# Nanobody design against a DUF503 domain-containing protein

The target was a DUF503 domain-containing protein from Planctomycetota.

Target sequence: MVVGVLRIRLGVFEALSLKDKRRVVKSLKDRLAARHNISIAEVDDLDHRQAATLAMAMVANQARYVEGALSKIVDEVRATASASLLDYEIELL

Starting nanobody, numbered sequentially along the chain: QVQLVETGGGLVQPGGSLRLSCTASGFTISRKTVTWYRQAPGKQRELVAVISGNGDRANYTDSVRGRFTISRDNTKNMVYLQMNSLKPEDTAVYYCNVEGHKSWGQGTQVTVSS

In silico complex, binder last:
């Protein structure tokens, strides 16, 4: 049993308000949850107008599968036009 | 080993300019997002600017937009932050960060005295 955690930090530089940032972040969070077998939440920078930190977790039998799946999510986030990927970290438990 | 190095800080008067440099030794930063942060004493580290891996997109926090320019030279493994029209509120230690890289450099001190 392997649990993988992906933490990503996003910049939403075009956000004019906290509501704008939250709308962008919620849209991304919902898309990721719909496309991947993960539990996902915003876990830091909650009141920051232009930054957000998302954390997500998955469980599987093999470390190689979990690393590949989380890396694919990072690539999807990097390709997102509405937010900038600033940083990420993958940890296997 | 693998190391981020920030240089180019200094003491400058309000309205002055500085150019910060970020380089990496032991790895390449091409095709990776690079972000400038800054931290004033007693405050949390805040976003300043970000540049995409190939340099075709850049963004800035509101407080620096129009005054700061982030750029990169992937042939030199360098990212730059040109800071114009500096204000006392820009006083901080400036750090660069590379996507997927956990370590912070020592930073470079920028002091704008009024």
């Amino acid at each position: 049993m392997v649990v993988g955690v992906l933490r990503i930090r996003l910049g939403v530089f075009e956000a004019l308000s906290l509501k704008d940032k939250r709308r962008v972040v919620k849209s991304l969070k919902d898309r990721l949850a719909a496309r991947h077998n993960i539990s996902i939440a915003e876990v830091d920078d909650l009141d920051h107008r232009q930054a957000a930190t998302l954390a997500m977790a998955m469980v599987a039998n093999q470390a190689r599968y979990v690393e590949g799946a989380l890396s694919k999510i990072v690539d999807e986030v990097r390709a997102t036009a509405s937010a900038s990927l600033l940083d990420y970290e993958i940890e296997l438990l | 080993q693998v190391q981020l190095v920030e240089t180019g800080g200094g003491l400058v008067q309000p309205g002055g300019s500085l150019r910060l440099s970020c380089t990496a030794s032991g790895f390449t930063i091409s095709r990776k997002t690079v972000t400038w942060y800054r931290q004033a004493p007693g405050k949390q580290r805040e976003l300043v600017a970000v540049i995409s891996g190939n340099g075709d997109r850049a963004n800035y926090t509101d407080s620096v937009r129009g005054r700061f320019t982030i750029s990169r030279d992937n042939t030199k493994n360098m990212v730059y932050l040109q800071m114009n029209s500096l204000k006392p509120e820009d006083t901080a230690v400036y750090y660069c960060n590379v996507e997927g890289h956990k370590s912070w450099g020592q930073g470079t001190q920028v002091t704008v005295s009024s």

All structures and changes in binding described here were predicted computationally, and none was observed experimentally.

## CDR2 and CDR3 around target Phe13 and Leu86

V50F/G100F sharply decreased predicted affinity. In the starting nanobody, Val50 of CDR2 lay against the target's Phe13 and Leu86, while Gly100 of CDR3 made a backbone hydrogen bond to target Asp87. The variant could not be placed reliably, so it was unclear which phenylalanine was responsible.

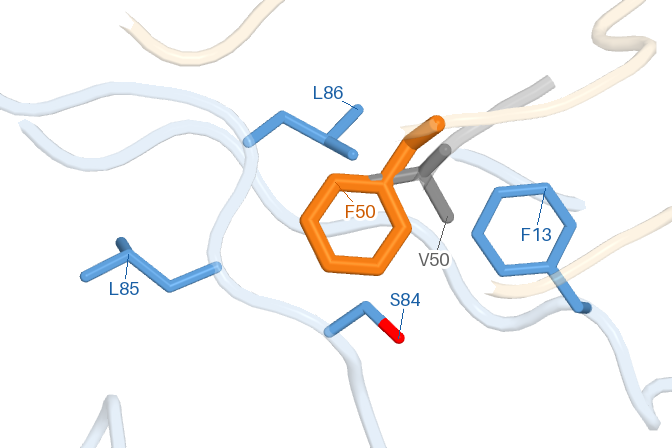
V50F beside target Phe13, Ser84, Leu85 and Leu86, with the old side chain gray, the new one orange and target residues blue. Each close-up shows one of several predicted models, with close polar atoms joined by dashes; the text counts only contacts that most of the models share.

Predicted affinity also decreased with N59L/N97L. In CDR2, Leu59 kept the contact with target Phe13 but could not reproduce Asn59's hydrogen bond to target Glu14. In CDR3, Leu97 settled against target Asp87, a charged partner poorly suited to leucine. Framework Thr61 also lost its hydrogen bond to target Gln50.

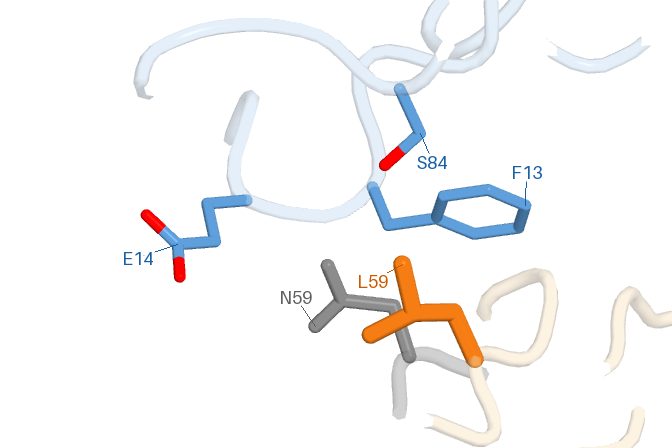
N59L with target Phe13, Glu14 and Ser84.

V50F/N97I increased predicted affinity and became the parent sequence. Phe50 reached the target's Ser84 as well as Phe13 and Leu86, and Thr33 and Thr35 of CDR1 closed onto that leucine, although framework Leu47 left it. Ile97 made no lasting contact, so better coverage of the hydrophobic patch by the ring was the likelier explanation.

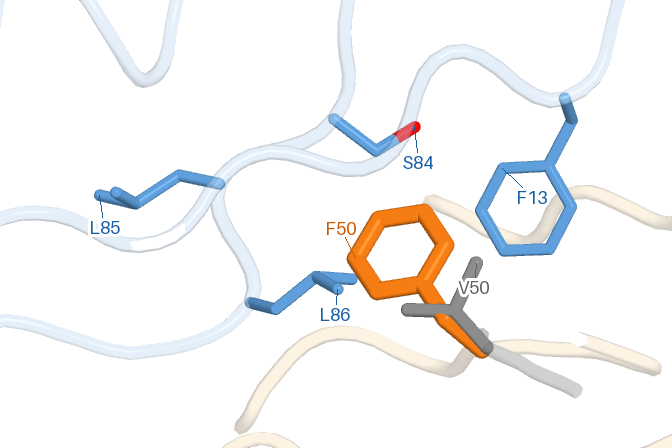
V50F with target Phe13, Ser84, Leu85 and Leu86.

T35Y/F50I caused a large decrease in predicted affinity. Thr35 and Phe50 had both rested on target Leu86. Tyrosine may have crowded that spot while isoleucine covered less of it, but no dependable pose was available to confirm this.

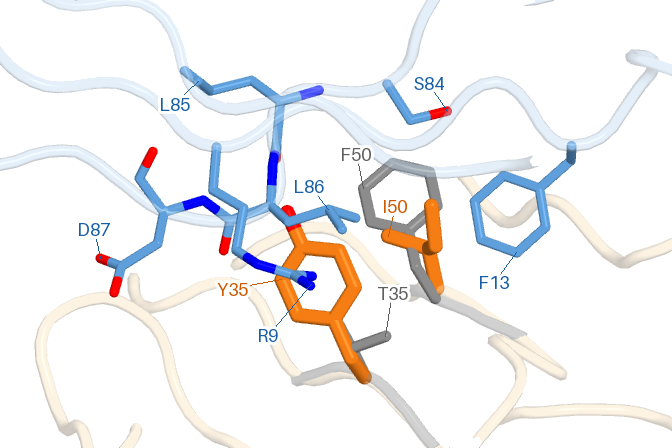
T35Y/F50I laid onto the earlier design's pose, near target Phe13, Leu86 and Asp87.

With F50G/N59W, predicted affinity fell steeply. Glycine gave up the contacts of position 50, and Trp59 lay on the target's Phe13 and Leu86 without the hydrogen bond to Glu14. The nanobody shifted, and Thr35 lost its hold on target Leu86. A ring at 59 apparently could not stand in for one at 50.

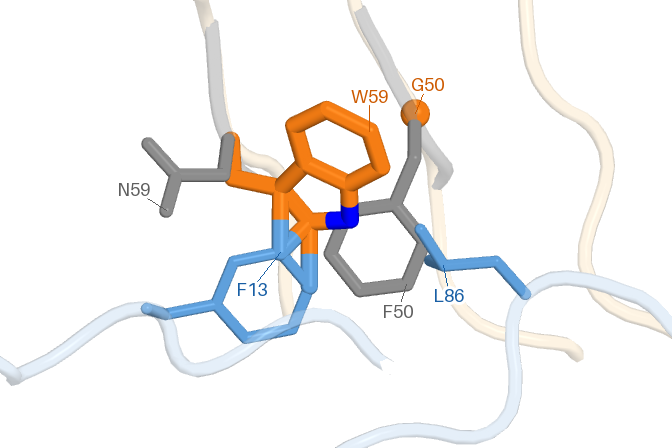
F50G/N59W near target Phe13 and Leu86, with the old binder laid onto the new pose.

## CDR1 and the loops along the target strand

T33D/F50V greatly decreased predicted affinity and left the binding pose uncertain. It put a charge where Thr33 had touched target Leu86 and shrank the side chain covering the same leucine. Either change could have weakened the packing.

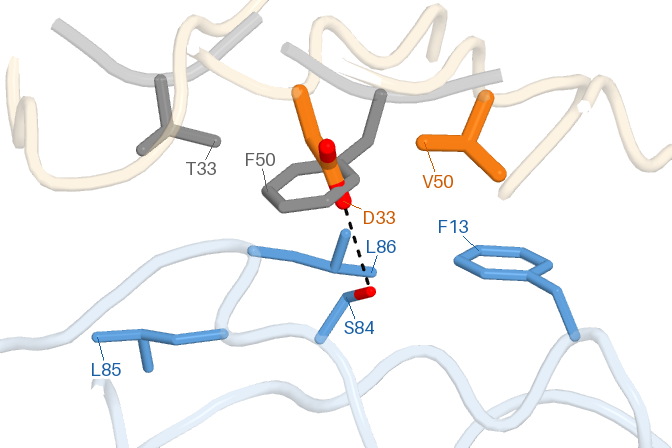
T33D/F50V with target Phe13, Ser84, Leu85 and Leu86.

T33N/G100N produced a large increase in predicted affinity and was carried forward as the parent sequence. Asn33 traded threonine's packing on target Leu86 for a hydrogen bond to the backbone of target Leu85. Asn100 kept the backbone bond to target Asp87 and added both packing and a hydrogen bond with target Tyr88. Nearby, binder Arg57 and Asn59 gained bonds to target Ala83 and Ser84, respectively. Small amides probably suited the polar groups along this strand, though the two mutations' contributions could not be separated.

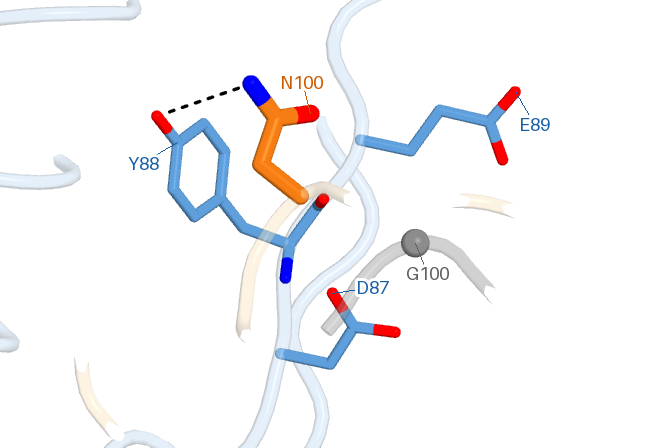
G100N with target Asp87, Tyr88 and Glu89.

Predicted affinity dropped markedly for F50I/N100G. Ile50 touched the same target residues as phenylalanine, perhaps less extensively. Gly100 retained the backbone bond to target Asp87 but had no side chain to offer Tyr88, and the recently gained bonds from binder Arg57 and Asn59 disappeared.

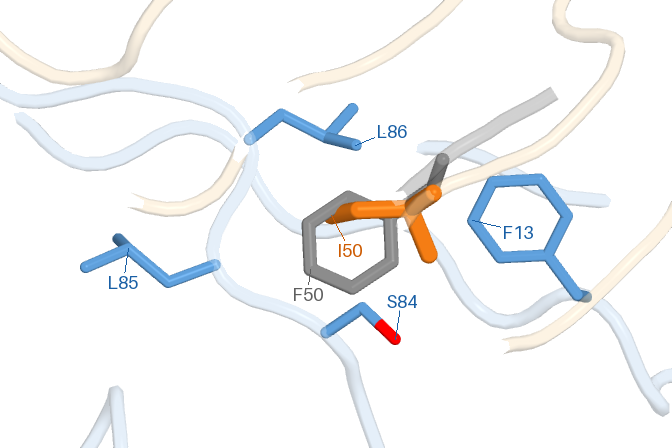
F50I with target Phe13, Ser84, Leu85 and Leu86.

F50V/E99T likewise brought a large decrease in predicted affinity. Besides removing the ring at 50, it took away the charge with which Glu99 of CDR3 had formed a salt bridge to target Arg78. No reliable complex emerged, leaving the cause unresolved.

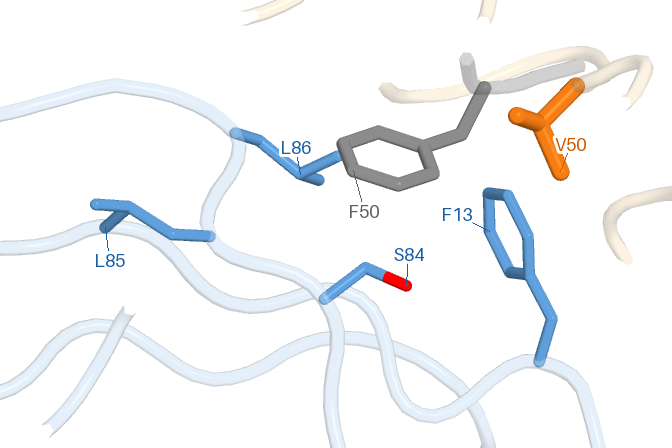
F50V with target Phe13, Ser84, Leu85 and Leu86.

R57Y/N100Y decreased predicted affinity. In CDR2, Arg57 had bonded to the target's Ser84 and the backbone of Thr80 and Ala83, whereas Tyr57 bonded to target Glu14. Tyr100 lay against target Tyr88 and Glu89 but lost asparagine's hydrogen bonds, including the backbone one to Asp87. New bonds elsewhere apparently did not compensate.

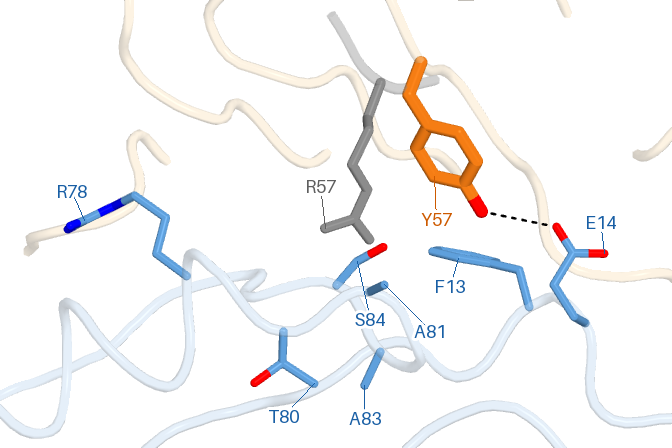
R57Y with target Phe13, Glu14, Thr80, Ala83 and Ser84.

F50W/I97N raised predicted affinity, making this variant the parent sequence. Trp50 preserved the packing on target Phe13, Ser84 and Leu86 and added a hydrogen bond to the Leu85 backbone, something an indole NH can do and phenylalanine's ring cannot. The restored Asn97 only grazed the target, which suggested that tryptophan mattered more. Framework Tyr37 also gained a bond to target Arg9, and Lys102 of CDR3 regained packing on target Glu89.

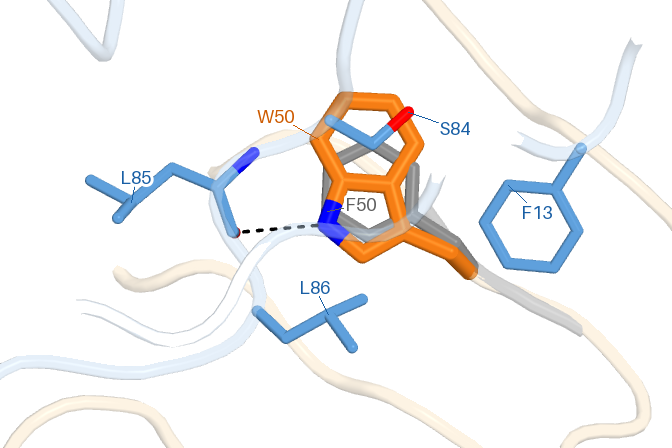
F50W with target Phe13, Ser84, Leu85 and Leu86.

## Contacts from target Arg78 to Glu89

N33L/W50V decreased predicted affinity substantially. Both original side chains had hydrogen-bonded to the backbone of target Leu85, and neither aliphatic replacement could do so. This was a plausible cause, although the variant gave no trustworthy pose.

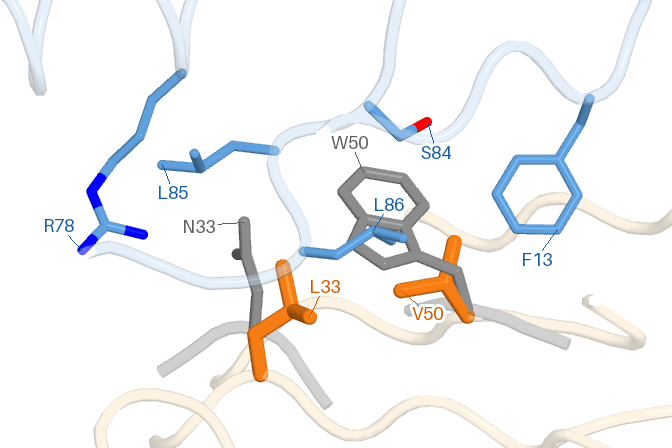
N33L/W50V with target Phe13, Arg78, Leu85 and Leu86.

S52T/N100G lowered predicted affinity. Neither serine nor threonine at CDR2 position 52 made a persistent contact. Gly100 kept the bond to target Asp87 but lost the packing on Tyr88, while binder Arg57 let go of target Thr80. With position 52 apparently uninvolved, the result pointed to the value of the Asn100 side chain.

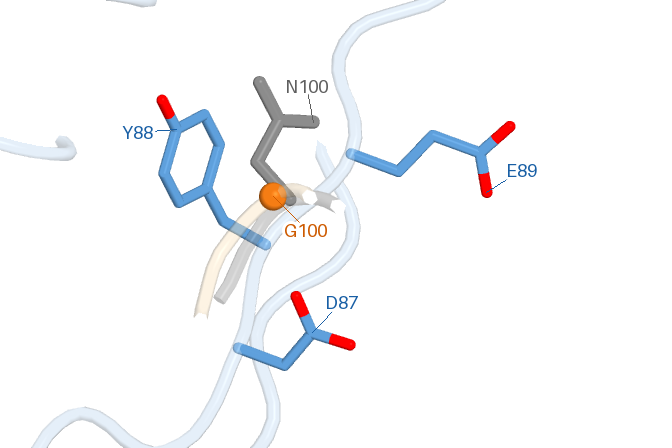
N100G with target Asp87, Tyr88 and Glu89.

For N33T/N97Y, predicted affinity decreased. Thr33 maintained the bond to the target's Leu85 backbone, and Tyr97 both packed against and hydrogen-bonded to target Asp87, which Asn97 had only brushed. The contacts did not explain the decrease.

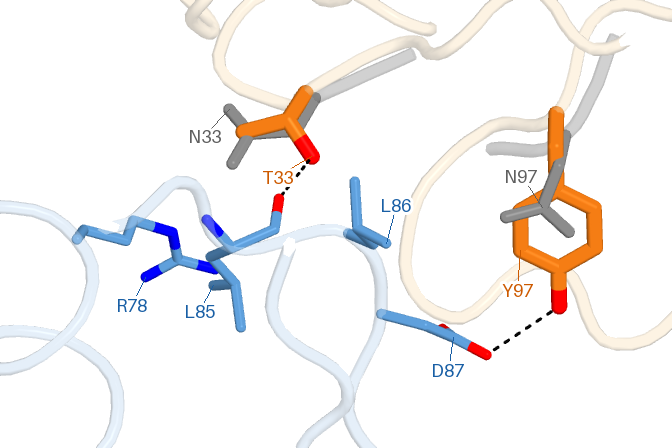
N33T/N97Y with target Arg78, Leu85, Leu86 and Asp87.

A large decrease in predicted affinity followed N33A/T35I. Ala33 could not hydrogen-bond through its side chain and scarcely reached target Leu85. Ile35 packed more closely on target Leu86 than threonine had, but binder Lys102 lost its packing on target Glu89. The extra hydrophobic contact seemed a poor exchange for these losses.

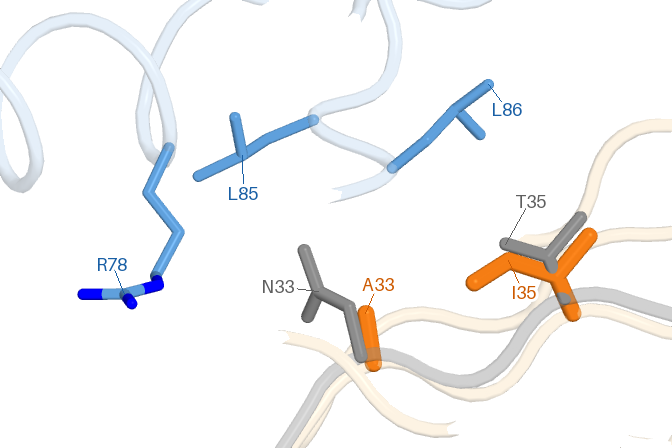
N33A/T35I with target Arg78, Leu85 and Leu86.

N33D/E99M strongly decreased predicted affinity. The salt bridge to target Arg78 passed from Glu99 to Asp33, which no longer bonded to the Leu85 backbone. Met99 spread over the target's Arg78 and Leu85 through Tyr88. Neither the relocated charge nor the broader packing appeared to replace the original polar arrangement.

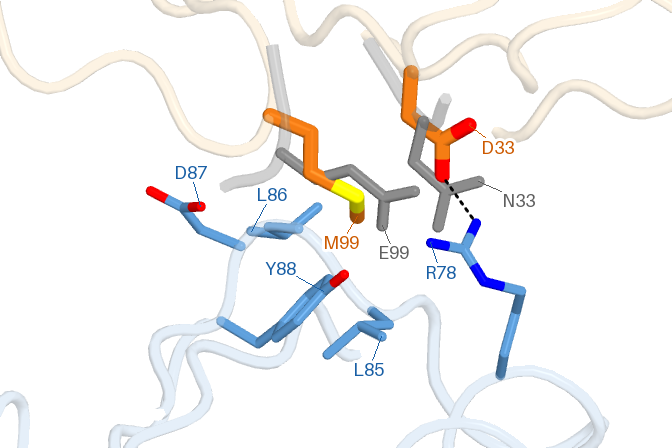
N33D/E99M with target Arg78, Leu85, Leu86, Asp87 and Tyr88.

Predicted affinity went down with W50V/K102R. Arg102 reproduced lysine's packing and salt bridge with target Glu89. Val50 still touched target Phe13 and Leu86 but lost Ser84 and the bond to the Leu85 backbone, making the removal of tryptophan the more probable cause.

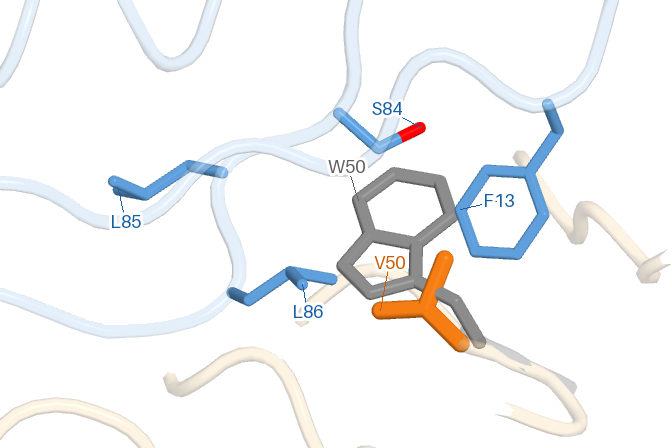
W50V with target Phe13, Ser84, Leu85 and Leu86.

T35N/R57H reduced predicted affinity. Asn35 gained packing and a backbone hydrogen bond on target Leu86, which Thr35 had hardly touched. His57, however, made no stable contact, probably being too short to reach the backbone of target Thr80 and Ala81 as arginine had. Binder Asn59 also lost its bond to target Ser84.

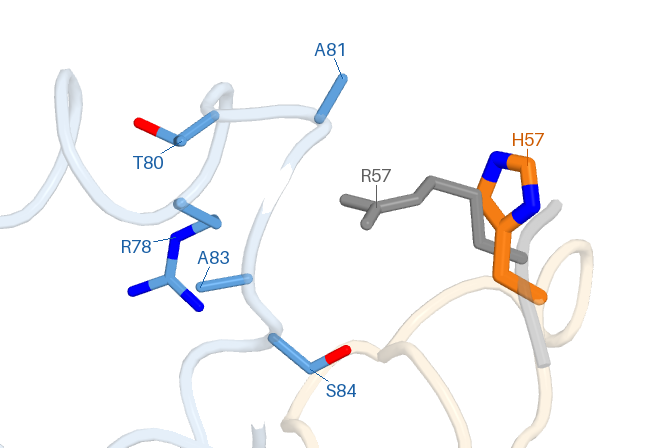
R57H with target Arg78, Thr80, Ala81, Ala83 and Ser84.

## The interface as a whole

The best design was the one produced by F50W/I97N, which differed from the starting nanobody by T33N/V50W/G100N. Its predicted affinity was much higher than at the start, and its interface was modelled with confidence.

Final sequence: QVQLVETGGGLVQPGGSLRLSCTASGFTISRKNVTWYRQAPGKQRELVAWISGNGDRANYTDSVRGRFTISRDNTKNMVYLQMNSLKPEDTAVYYCNVENHKSWGQGTQVTVSS

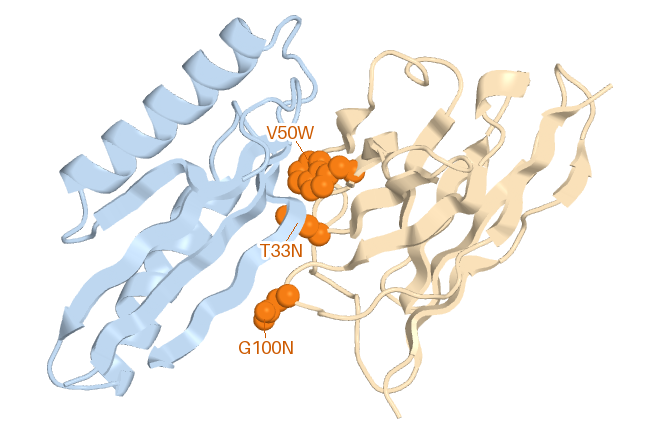
The final complex, with the target pale blue, the binder pale orange and side chains that differ from the start shown as orange spheres.

The predictions favored a large aromatic residue at binder position 50, covering the target's Phe13 and Leu86 alongside binder Leu47 and Asn59. Tryptophan, which also bonded to the target's Leu85 backbone, appeared best suited. Small amides were favored on either side: Asn33 at that same backbone, and Asn100 against target Tyr88 with its main chain bonded to Asp87.

Around this core, the favored design used the long Arg57 to reach the target loop at Thr80 and Ala81, an acidic residue at 99 for target Arg78, and a basic residue at 102 for target Glu89. Binder Tyr37, Asn59 and Thr61 supplied hydrogen bonds to target Arg9, Ser84 and Gln50, respectively.

Because mutations came in pairs, the evidence on individual positions was indirect. Still, the predictions argued against aliphatic residues or glycine at 50, acidic or nonpolar residues at 33, glycine or aromatic rings at 100, and replacing Arg57 or Glu99. Added contacts at 35 or 97 never came with higher predicted affinity. Overall, the models favored an aromatic side chain on the hydrophobic patch, surrounded by well-placed hydrogen bonds and complementary charges.